Interviewer: The target is the ribonuclease VapC from Cytophagales: MKERLFCDTNALIRLLEGDALVSALLAEKRIYISAITEMEMQCKPNIKASERAIIRDLLSYCIIVDLTDAIKDRAIKVRLSTRLKLMDAIVGASAIEAGLPLVTADEKFSSLRGTDVIMLPQR

The starting binder is a nanobody: QVQLQESGGGLVQPGGSLRLSCIASGRTFGILSMGWFRQVPGKERTFVSGIASSNDREYYVNSVKGRFTISRDRAKNTVYLQMNSLKPEDTAVYYCAALDGAKMKAYWGQGTQVTVSS

The two are predicted to dock like this:
Amino acid sequence: MKERLFCDTNALIRLLEGDALVSALLAEKRIYISAITEMEMQCKPNIKASERAIIRDLLSYCIIVDLTDAIKDRAIKVRLSTRLKLMDAIVGASAIEAGLPLVTADEKFSSLRGTDVIMLPQR
Amino acid sequence: QVQLQESGGGLVQPGGSLRLSCIASGRTFGILSMGWFRQVPGKERTFVSGIASSNDREYYVNSVKGRFTISRDRAKNTVYLQMNSLKPEDTAVYYCAALDGAKMKAYWGQGTQVTVSS
């Protein structure tokens, strides 16, 4: 079985940009994302059809974790115990409830407890 | 399909240098990021260095920064790893990889042995 990792939006953006470190880290892994990330990836104004197709293809390789009642409850606790904004708290809570390490470039996740955080180096 | 062939490994004394080469065959070489990984027996393959497909940005793990240099010759479909100031802990089989980030897929070479020993 492939190793399973949870990613936030910035990790996937780096992947699309051809970041060799992120590409190496995520290669041959089973990638999980929040429904928040699924939406954020597609919210670029004036996106070209070719860009949209690339994003949709990437998302088709990911497992999307929906906002369940358990994740909502966890996200509230995360929001109240950290400085994470609610959308980031949902991403963190989704990783915690899935029992998966979270891959992120956002240092605000360094305060997240309940799962491992794999911090990508700054650009 | 992408096929990769490494060369340049060998036995070297501490403080020495080696240059690894990886020749890629296949028409997708210019659009994939390339990387070097290494593996010590009984452990998982680990990332050493990479070069991004879009802008040739170079990436290194901390333990090799300043000692190793990755480069790419797109005309020859070749990626290089210049390894200087080699240490015994650099001893491993080194693998070249072509990295298809969008599909979360890696294509691997056969590996080349690097041994750093007195």

How does it sit?

Designer: All structures and outcomes here are computed, not measured. Numbering is sequential along each chain, not by antibody convention. CDR1, CDR2 and the framework's Phe37 and Phe47 cover the target from Glu17 to Ala24. In CDR3, Met104 rests against target Leu15 and Ile31, and both it and Ala106 form backbone hydrogen bonds with target Glu28.

Interviewer: What happens on mutating the binder's methionine 104 to valine and alanine 106 to proline?

Designer: The modelled interface deteriorates sharply, leaving no reliable pose. Valine may not reach target Leu15 and Ile31, and proline cannot donate a backbone hydrogen bond.

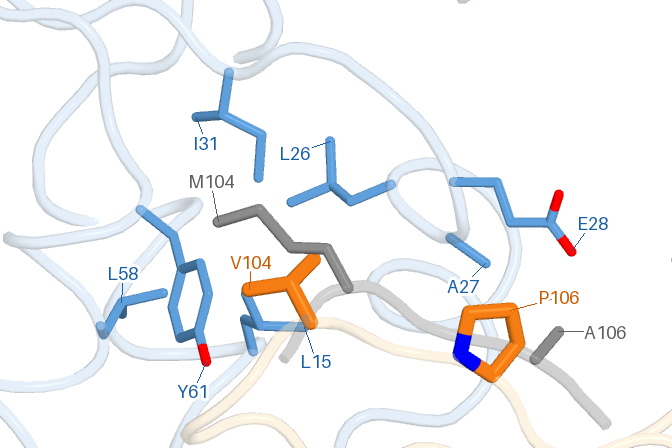
Methionine 104 to valine and alanine 106 to proline, old side chains gray and new orange, with target residues including Leu15, Glu28 and Ile31 in blue. Throughout, dashed lines are the polar contacts of just the one model drawn; the text follows the consensus of the predictions, so the two can differ.

Interviewer: And glycine 50 to tryptophan and alanine 52 to tyrosine in CDR2, with alanine 102 to phenylalanine in CDR3?

Designer: Predicted affinity decreases greatly, and placement becomes uncertain. The small originals skim target Gly18, Ala20, Leu58 and Tyr61, perhaps leaving too little room for rings.

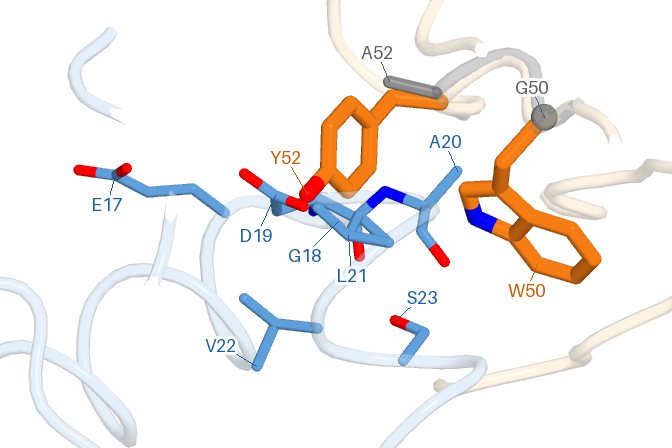
Glycine 50 to tryptophan and alanine 52 to tyrosine, overlaid on the earlier pose near target Gly18 and Ala20.

Interviewer: Serine 33 to asparagine in CDR1, with leucine 99 to phenylalanine in CDR3?

Designer: The modelled interface improves, and both carry forward. Phe99 keeps leucine's contacts with target Ser23 and Ala24 and adds Ala20. Asn33 lies against target Gly18 without serine's hydrogen bond. Broader packing may outweigh that loss and the bonds lost in CDR2.

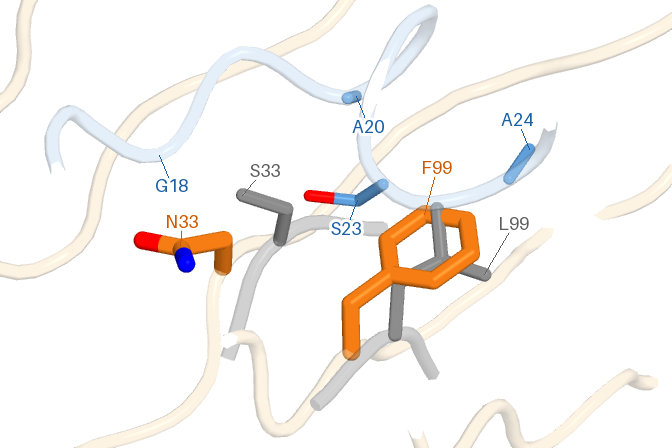
Serine 33 to asparagine and leucine 99 to phenylalanine, with target Gly18, Ala20, Ser23 and Ala24.

Interviewer: Arginine 57 to tyrosine in CDR2, with glycine 101 to arginine in CDR3?

Designer: Predicted affinity decreases steeply, with no dependable pose. Removing a positive charge near target Arg123 looks harmless, but Arg101 may force another against the target's hydrophobic Leu15 and Leu58.

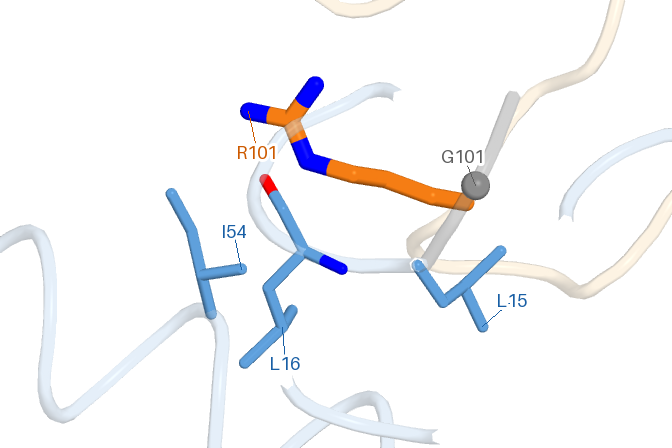
Glycine 101 to arginine, near target Leu15, Leu16 and Ile54.

Interviewer: What about phenylalanine 99 to tyrosine and lysine 105 to asparagine, both in CDR3?

Designer: The modelled interface deteriorates badly, and the pose is unresolved. Lys105's salt bridge to target Glu28 is sacrificed, and tyrosine's hydroxyl may fit poorly beside target Ala20 and Ala24.

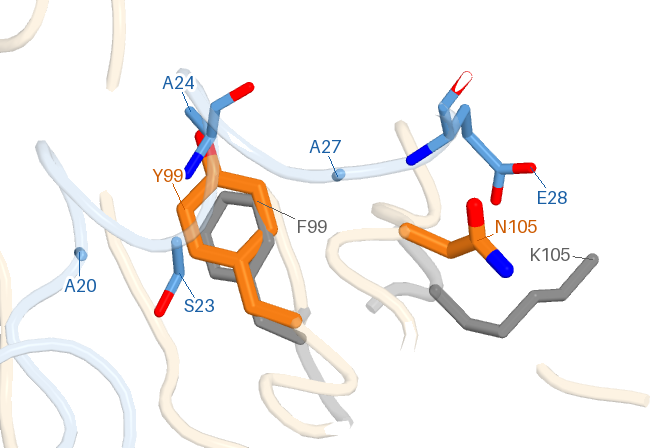
Phenylalanine 99 to tyrosine and lysine 105 to asparagine, overlaid on the earlier pose near target Ala24 and Glu28.

Interviewer: Glycine 30 to asparagine in CDR1, with glycine 101 to valine?

Designer: Predicted affinity increases, making this the best design so far. Valine settles against target Leu15, which glycine only grazed. Position 30 has no consistent contact either way, so hydrophobic packing is the likelier cause.

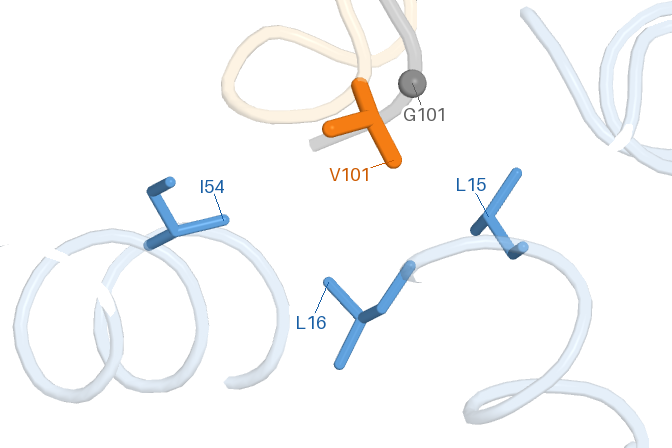
Glycine 101 to valine, beside target Leu15, Leu16 and Ile54.

Interviewer: Tyrosine 59 to isoleucine in CDR2, phenylalanine 99 to leucine and valine 101 to proline?

Designer: This mutant's modelled interface deteriorates severely, with no trustworthy placement. It gives up Tyr59's hydrogen bond to the target's Glu17 backbone and aromatic packing, while proline may distort CDR3.

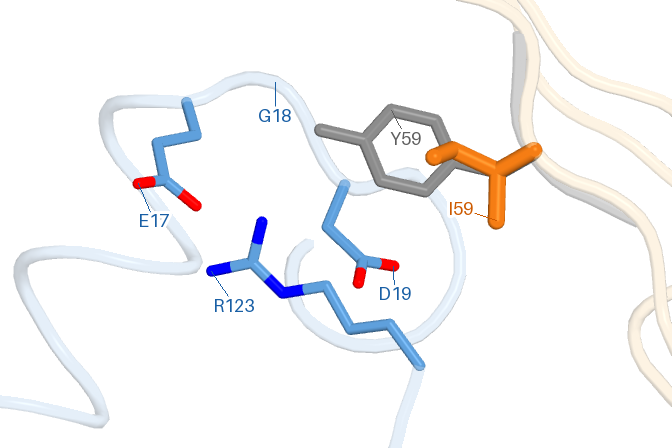
Tyrosine 59 to isoleucine, overlaid on the earlier pose near target Glu17, Gly18 and Asp19.

Interviewer: Leucine 32 to valine in CDR1, with lysine 103 to arginine and alanine 106 to tyrosine in CDR3?

Designer: Predicted affinity increases greatly, and all three are kept. Tyr106 trades alanine's bond to target Glu28 for packing along Ser23, Ala24 and Ala27, with hydrogen bonds to Ser23 and the Ala24 backbone. Those small helix residues plausibly leave room for a ring. Val32 gains contact with target Gly18, and neighbouring Asn33 now hydrogen-bonds to target Gly18 and Ser23. Arg103, like lysine, only brushes target Tyr61.

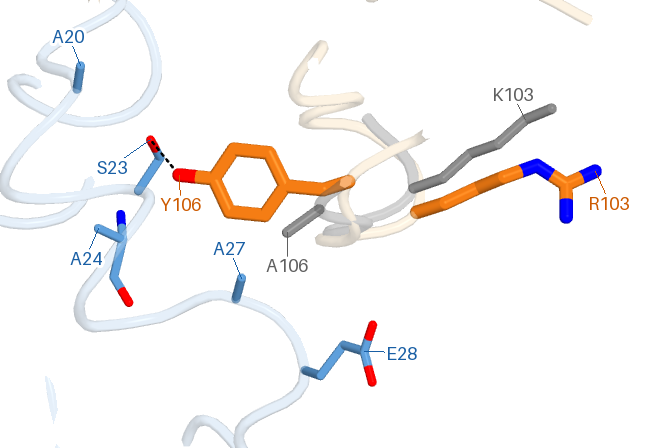
Alanine 106 to tyrosine and lysine 103 to arginine, with target Ser23, Ala24, Ala27 and Glu28.

Interviewer: Arginine 57 to glutamate and valine 101 to tyrosine?

Designer: The modelled interface holds about level, so neither is kept. Glu57 loses contact with target Arg123. Tyr101 exchanges target Leu15 for Ile54, Asp57 and Leu58, but other CDR3 contacts disappear, possibly cancelling any gain.

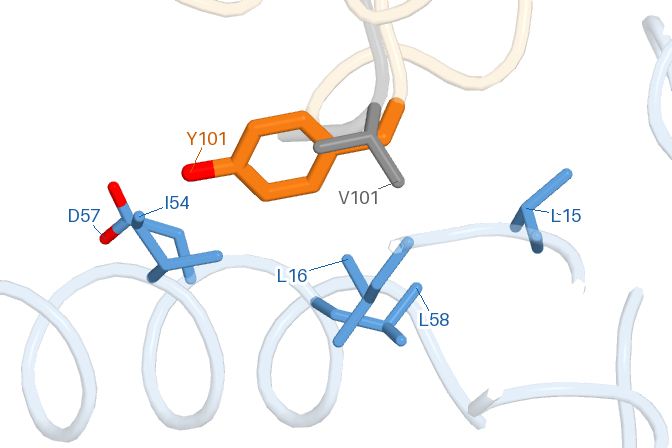
Valine 101 to tyrosine, among target Leu15, Leu16, Ile54, Asp57 and Leu58.

Interviewer: Suppose we return valine 32 to leucine and tyrosine 106 to alanine?

Designer: A large decrease in predicted affinity follows. Tyr106's helix contacts, Val32's packing and Asn33's hydrogen bonds vanish. Arg103 remains, so the reverted pair matters, though their shares aren't separated.

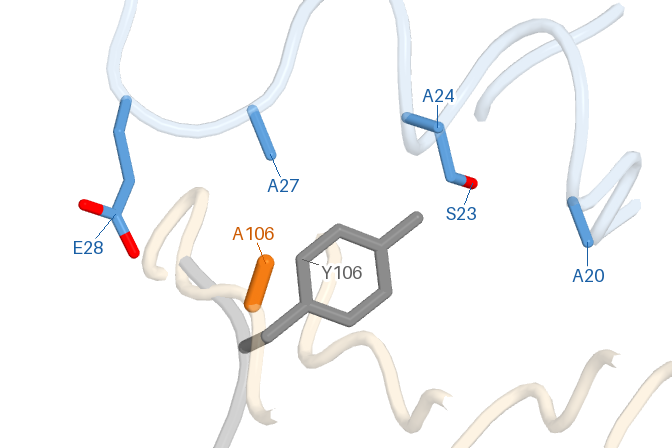
Tyrosine 106 to alanine, beside target Ser23, Ala24, Ala27 and Glu28.

Interviewer: Phenylalanine 29 to tyrosine in CDR1, with arginine 57 to lysine?

Designer: Predicted affinity is essentially unchanged, and neither is adopted. These conservative mutations loosen contacts with target Ile54 and Arg123 respectively, suggesting those contacts contribute little.

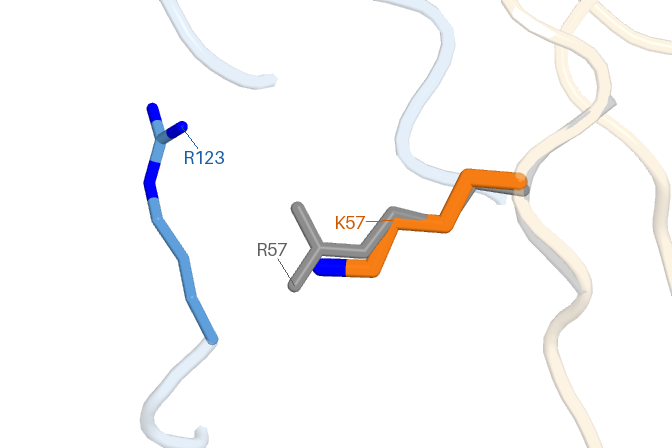
Arginine 57 to lysine, near target Arg123.

Interviewer: Tyrosine 59 to arginine and methionine 104 to phenylalanine?

Designer: The modelled interface deteriorates markedly. Arg59 gains a salt bridge to target Asp19 but approaches the target's positive Arg14. Phe104 keeps the hydrophobic contacts yet loses the backbone bond with target Glu28. Either cost could be responsible.

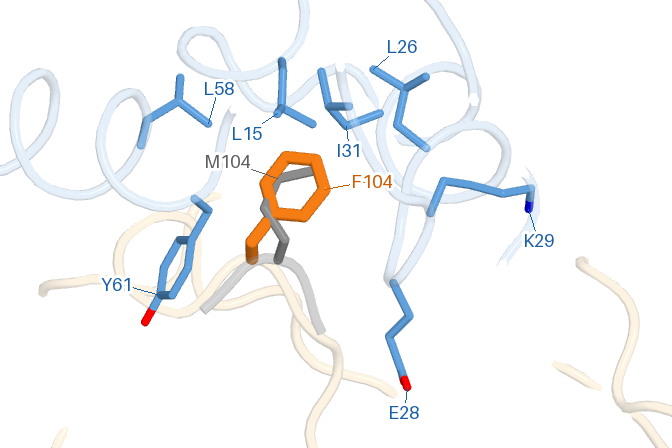
Methionine 104 to phenylalanine, among target Leu15, Leu26, Glu28, Leu58 and Tyr61.

Interviewer: Tyrosine 59 to glutamate and phenylalanine 99 to valine?

Designer: Predicted affinity decreases sharply. Glu59 puts negative charge beside target Asp19, probably repelling it. Val99 scarcely reaches target Ser23, whereas phenylalanine spanned Leu15, Ser23 and Ala27.

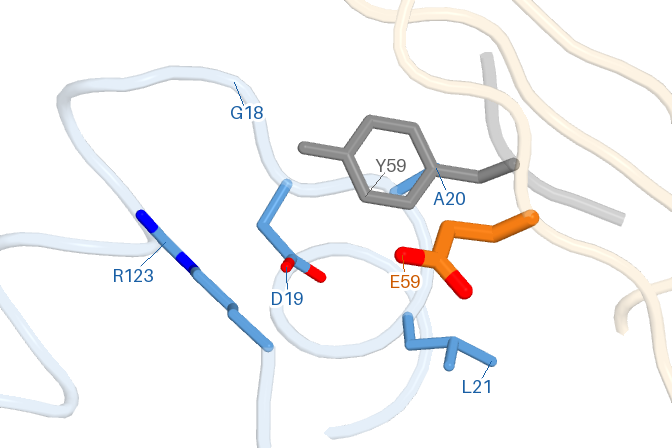
Tyrosine 59 to glutamate, near target Asp19, Ala20 and Leu21.

Interviewer: Asparagine 30 to glutamate and arginine 57 to aspartate?

Designer: There is little change in the modelled interface, and the best design so far stands. Glu30 leans on target Ile54, while Asp57 lets go of target Arg123. Both positions appear tolerant.

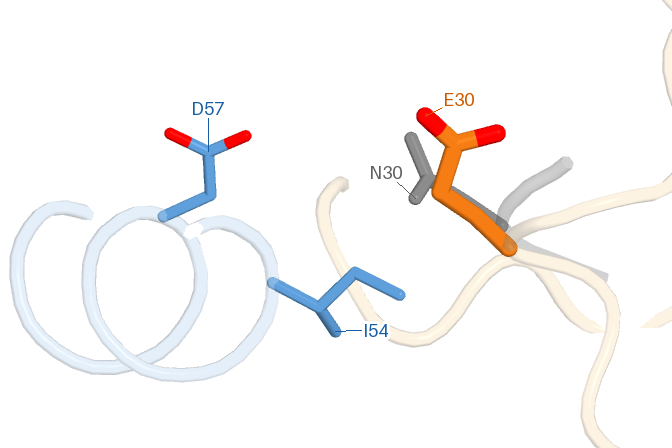
Asparagine 30 to glutamate, beside target Ile54 and Asp57.

Interviewer: Arginine 57 to glutamate with phenylalanine 99 to threonine?

Designer: Predicted affinity decreases heavily, and no clear pose emerges. Glu57 was tolerated in an earlier mutant, so suspicion falls on small, polar threonine replacing the ring against target Leu15 and Ala27.

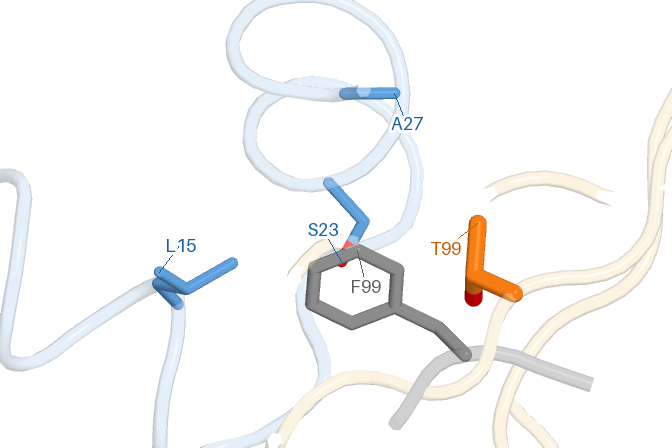
Phenylalanine 99 to threonine, with target Leu15, Ser23 and Ala27.

Interviewer: Valine 32 to tyrosine and phenylalanine 99 to tryptophan?

Designer: The modelled interface deteriorates greatly, without a convincing pose. Both originals already sit against the target, valine at Gly18 and phenylalanine around Ser23, so larger replacements may crowd it.

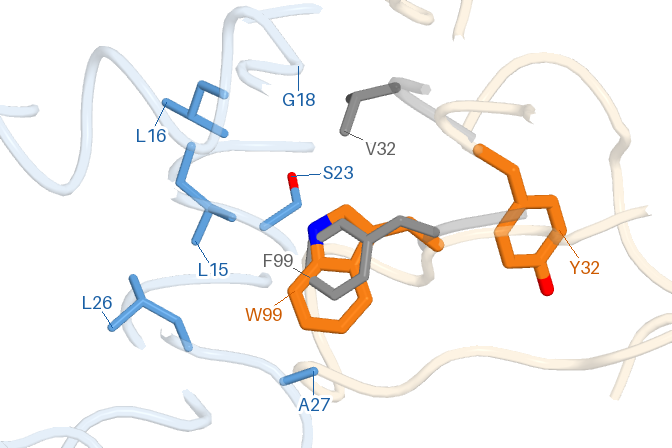
Valine 32 to tyrosine and phenylalanine 99 to tryptophan, near target Leu15, Gly18 and Ser23.

Interviewer: Asparagine 33 to serine, phenylalanine 99 to leucine and valine 101 to glycine?

Designer: These reversions decrease predicted affinity steeply. The binder shifts pose: Ser33 meets target Ile54 instead of Gly18 and Ser23, while Leu99 and Gly101 make only glancing contact. The replaced residues probably hold the orientation together.

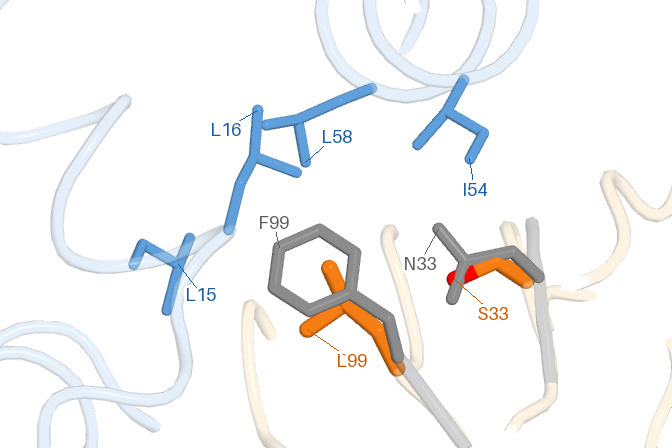
Asparagine 33 to serine and phenylalanine 99 to leucine, with the old binder overlaid on the new pose near target Leu16, Ile54 and Leu58.

Interviewer: Asparagine 33 to aspartate and alanine 52 to leucine?

Designer: The modelled interface deteriorates severely. Asp33 loses the hydrogen bonds to target Gly18 and Ser23, plausibly because it lacks asparagine's donor group. Leu52 adds contact with target Glu17, but the binder's Phe47 leaves target Leu21 and Ala24.

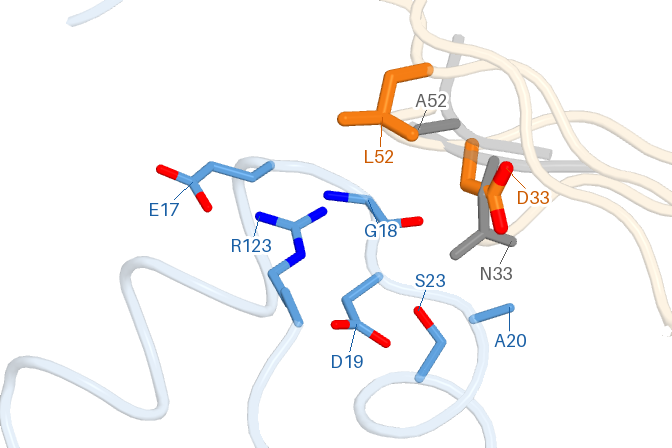
Asparagine 33 to aspartate and alanine 52 to leucine, near target Glu17, Gly18 and Ser23.

Interviewer: Which design comes out best overall?

Designer: The one carrying Asn30, Val32, Asn33, Phe99, Val101, Arg103 and Tyr106, with a confidently modelled interface and predicted affinity far above the start: QVQLQESGGGLVQPGGSLRLSCIASGRTFNIVNMGWFRQVPGKERTFVSGIASSNDREYYVNSVKGRFTISRDRAKNTVYLQMNSLKPEDTAVYYCAAFDVARMKYYWGQGTQVTVSS

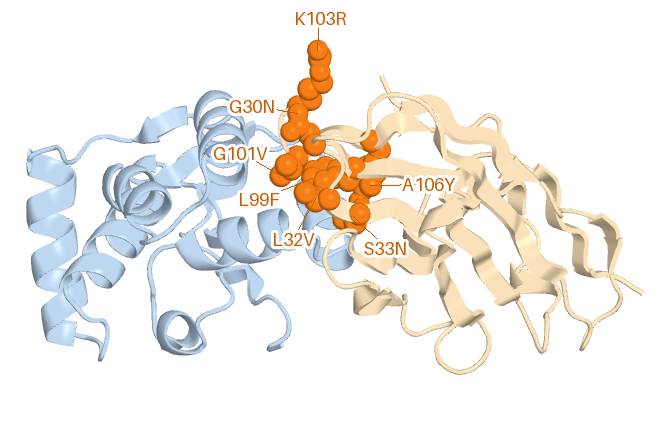
The final complex, target pale blue and binder pale orange, with side chains that differ from the start as orange spheres.

Interviewer: So what does this target want from a binder?

Designer: The predictions favor close hydrophobic packing secured by neutral hydrogen bonds, though the mutations came in groups, so individual roles are inferred. In CDR3, that means Phe99 and Tyr106 against the target helix around Ser23, an uncharged packing residue at 101 near target Leu15 and Leu16, and Met104 among the target's leucines with its backbone bond to Glu28 intact. Elsewhere, they favor compact Val32, an amide at 33 bridging target Gly18 and Ser23, and aromatic Phe37, Phe47 and Tyr59 over target Asp19 to Ala24.

Binder positions 29, 30 and 57 look more forgiving. The predictions argue against bulk at 32, 50 and 52, charge at 33, 59 and 101, proline at 101 or 106, and replacing Phe99 with something either smaller or larger.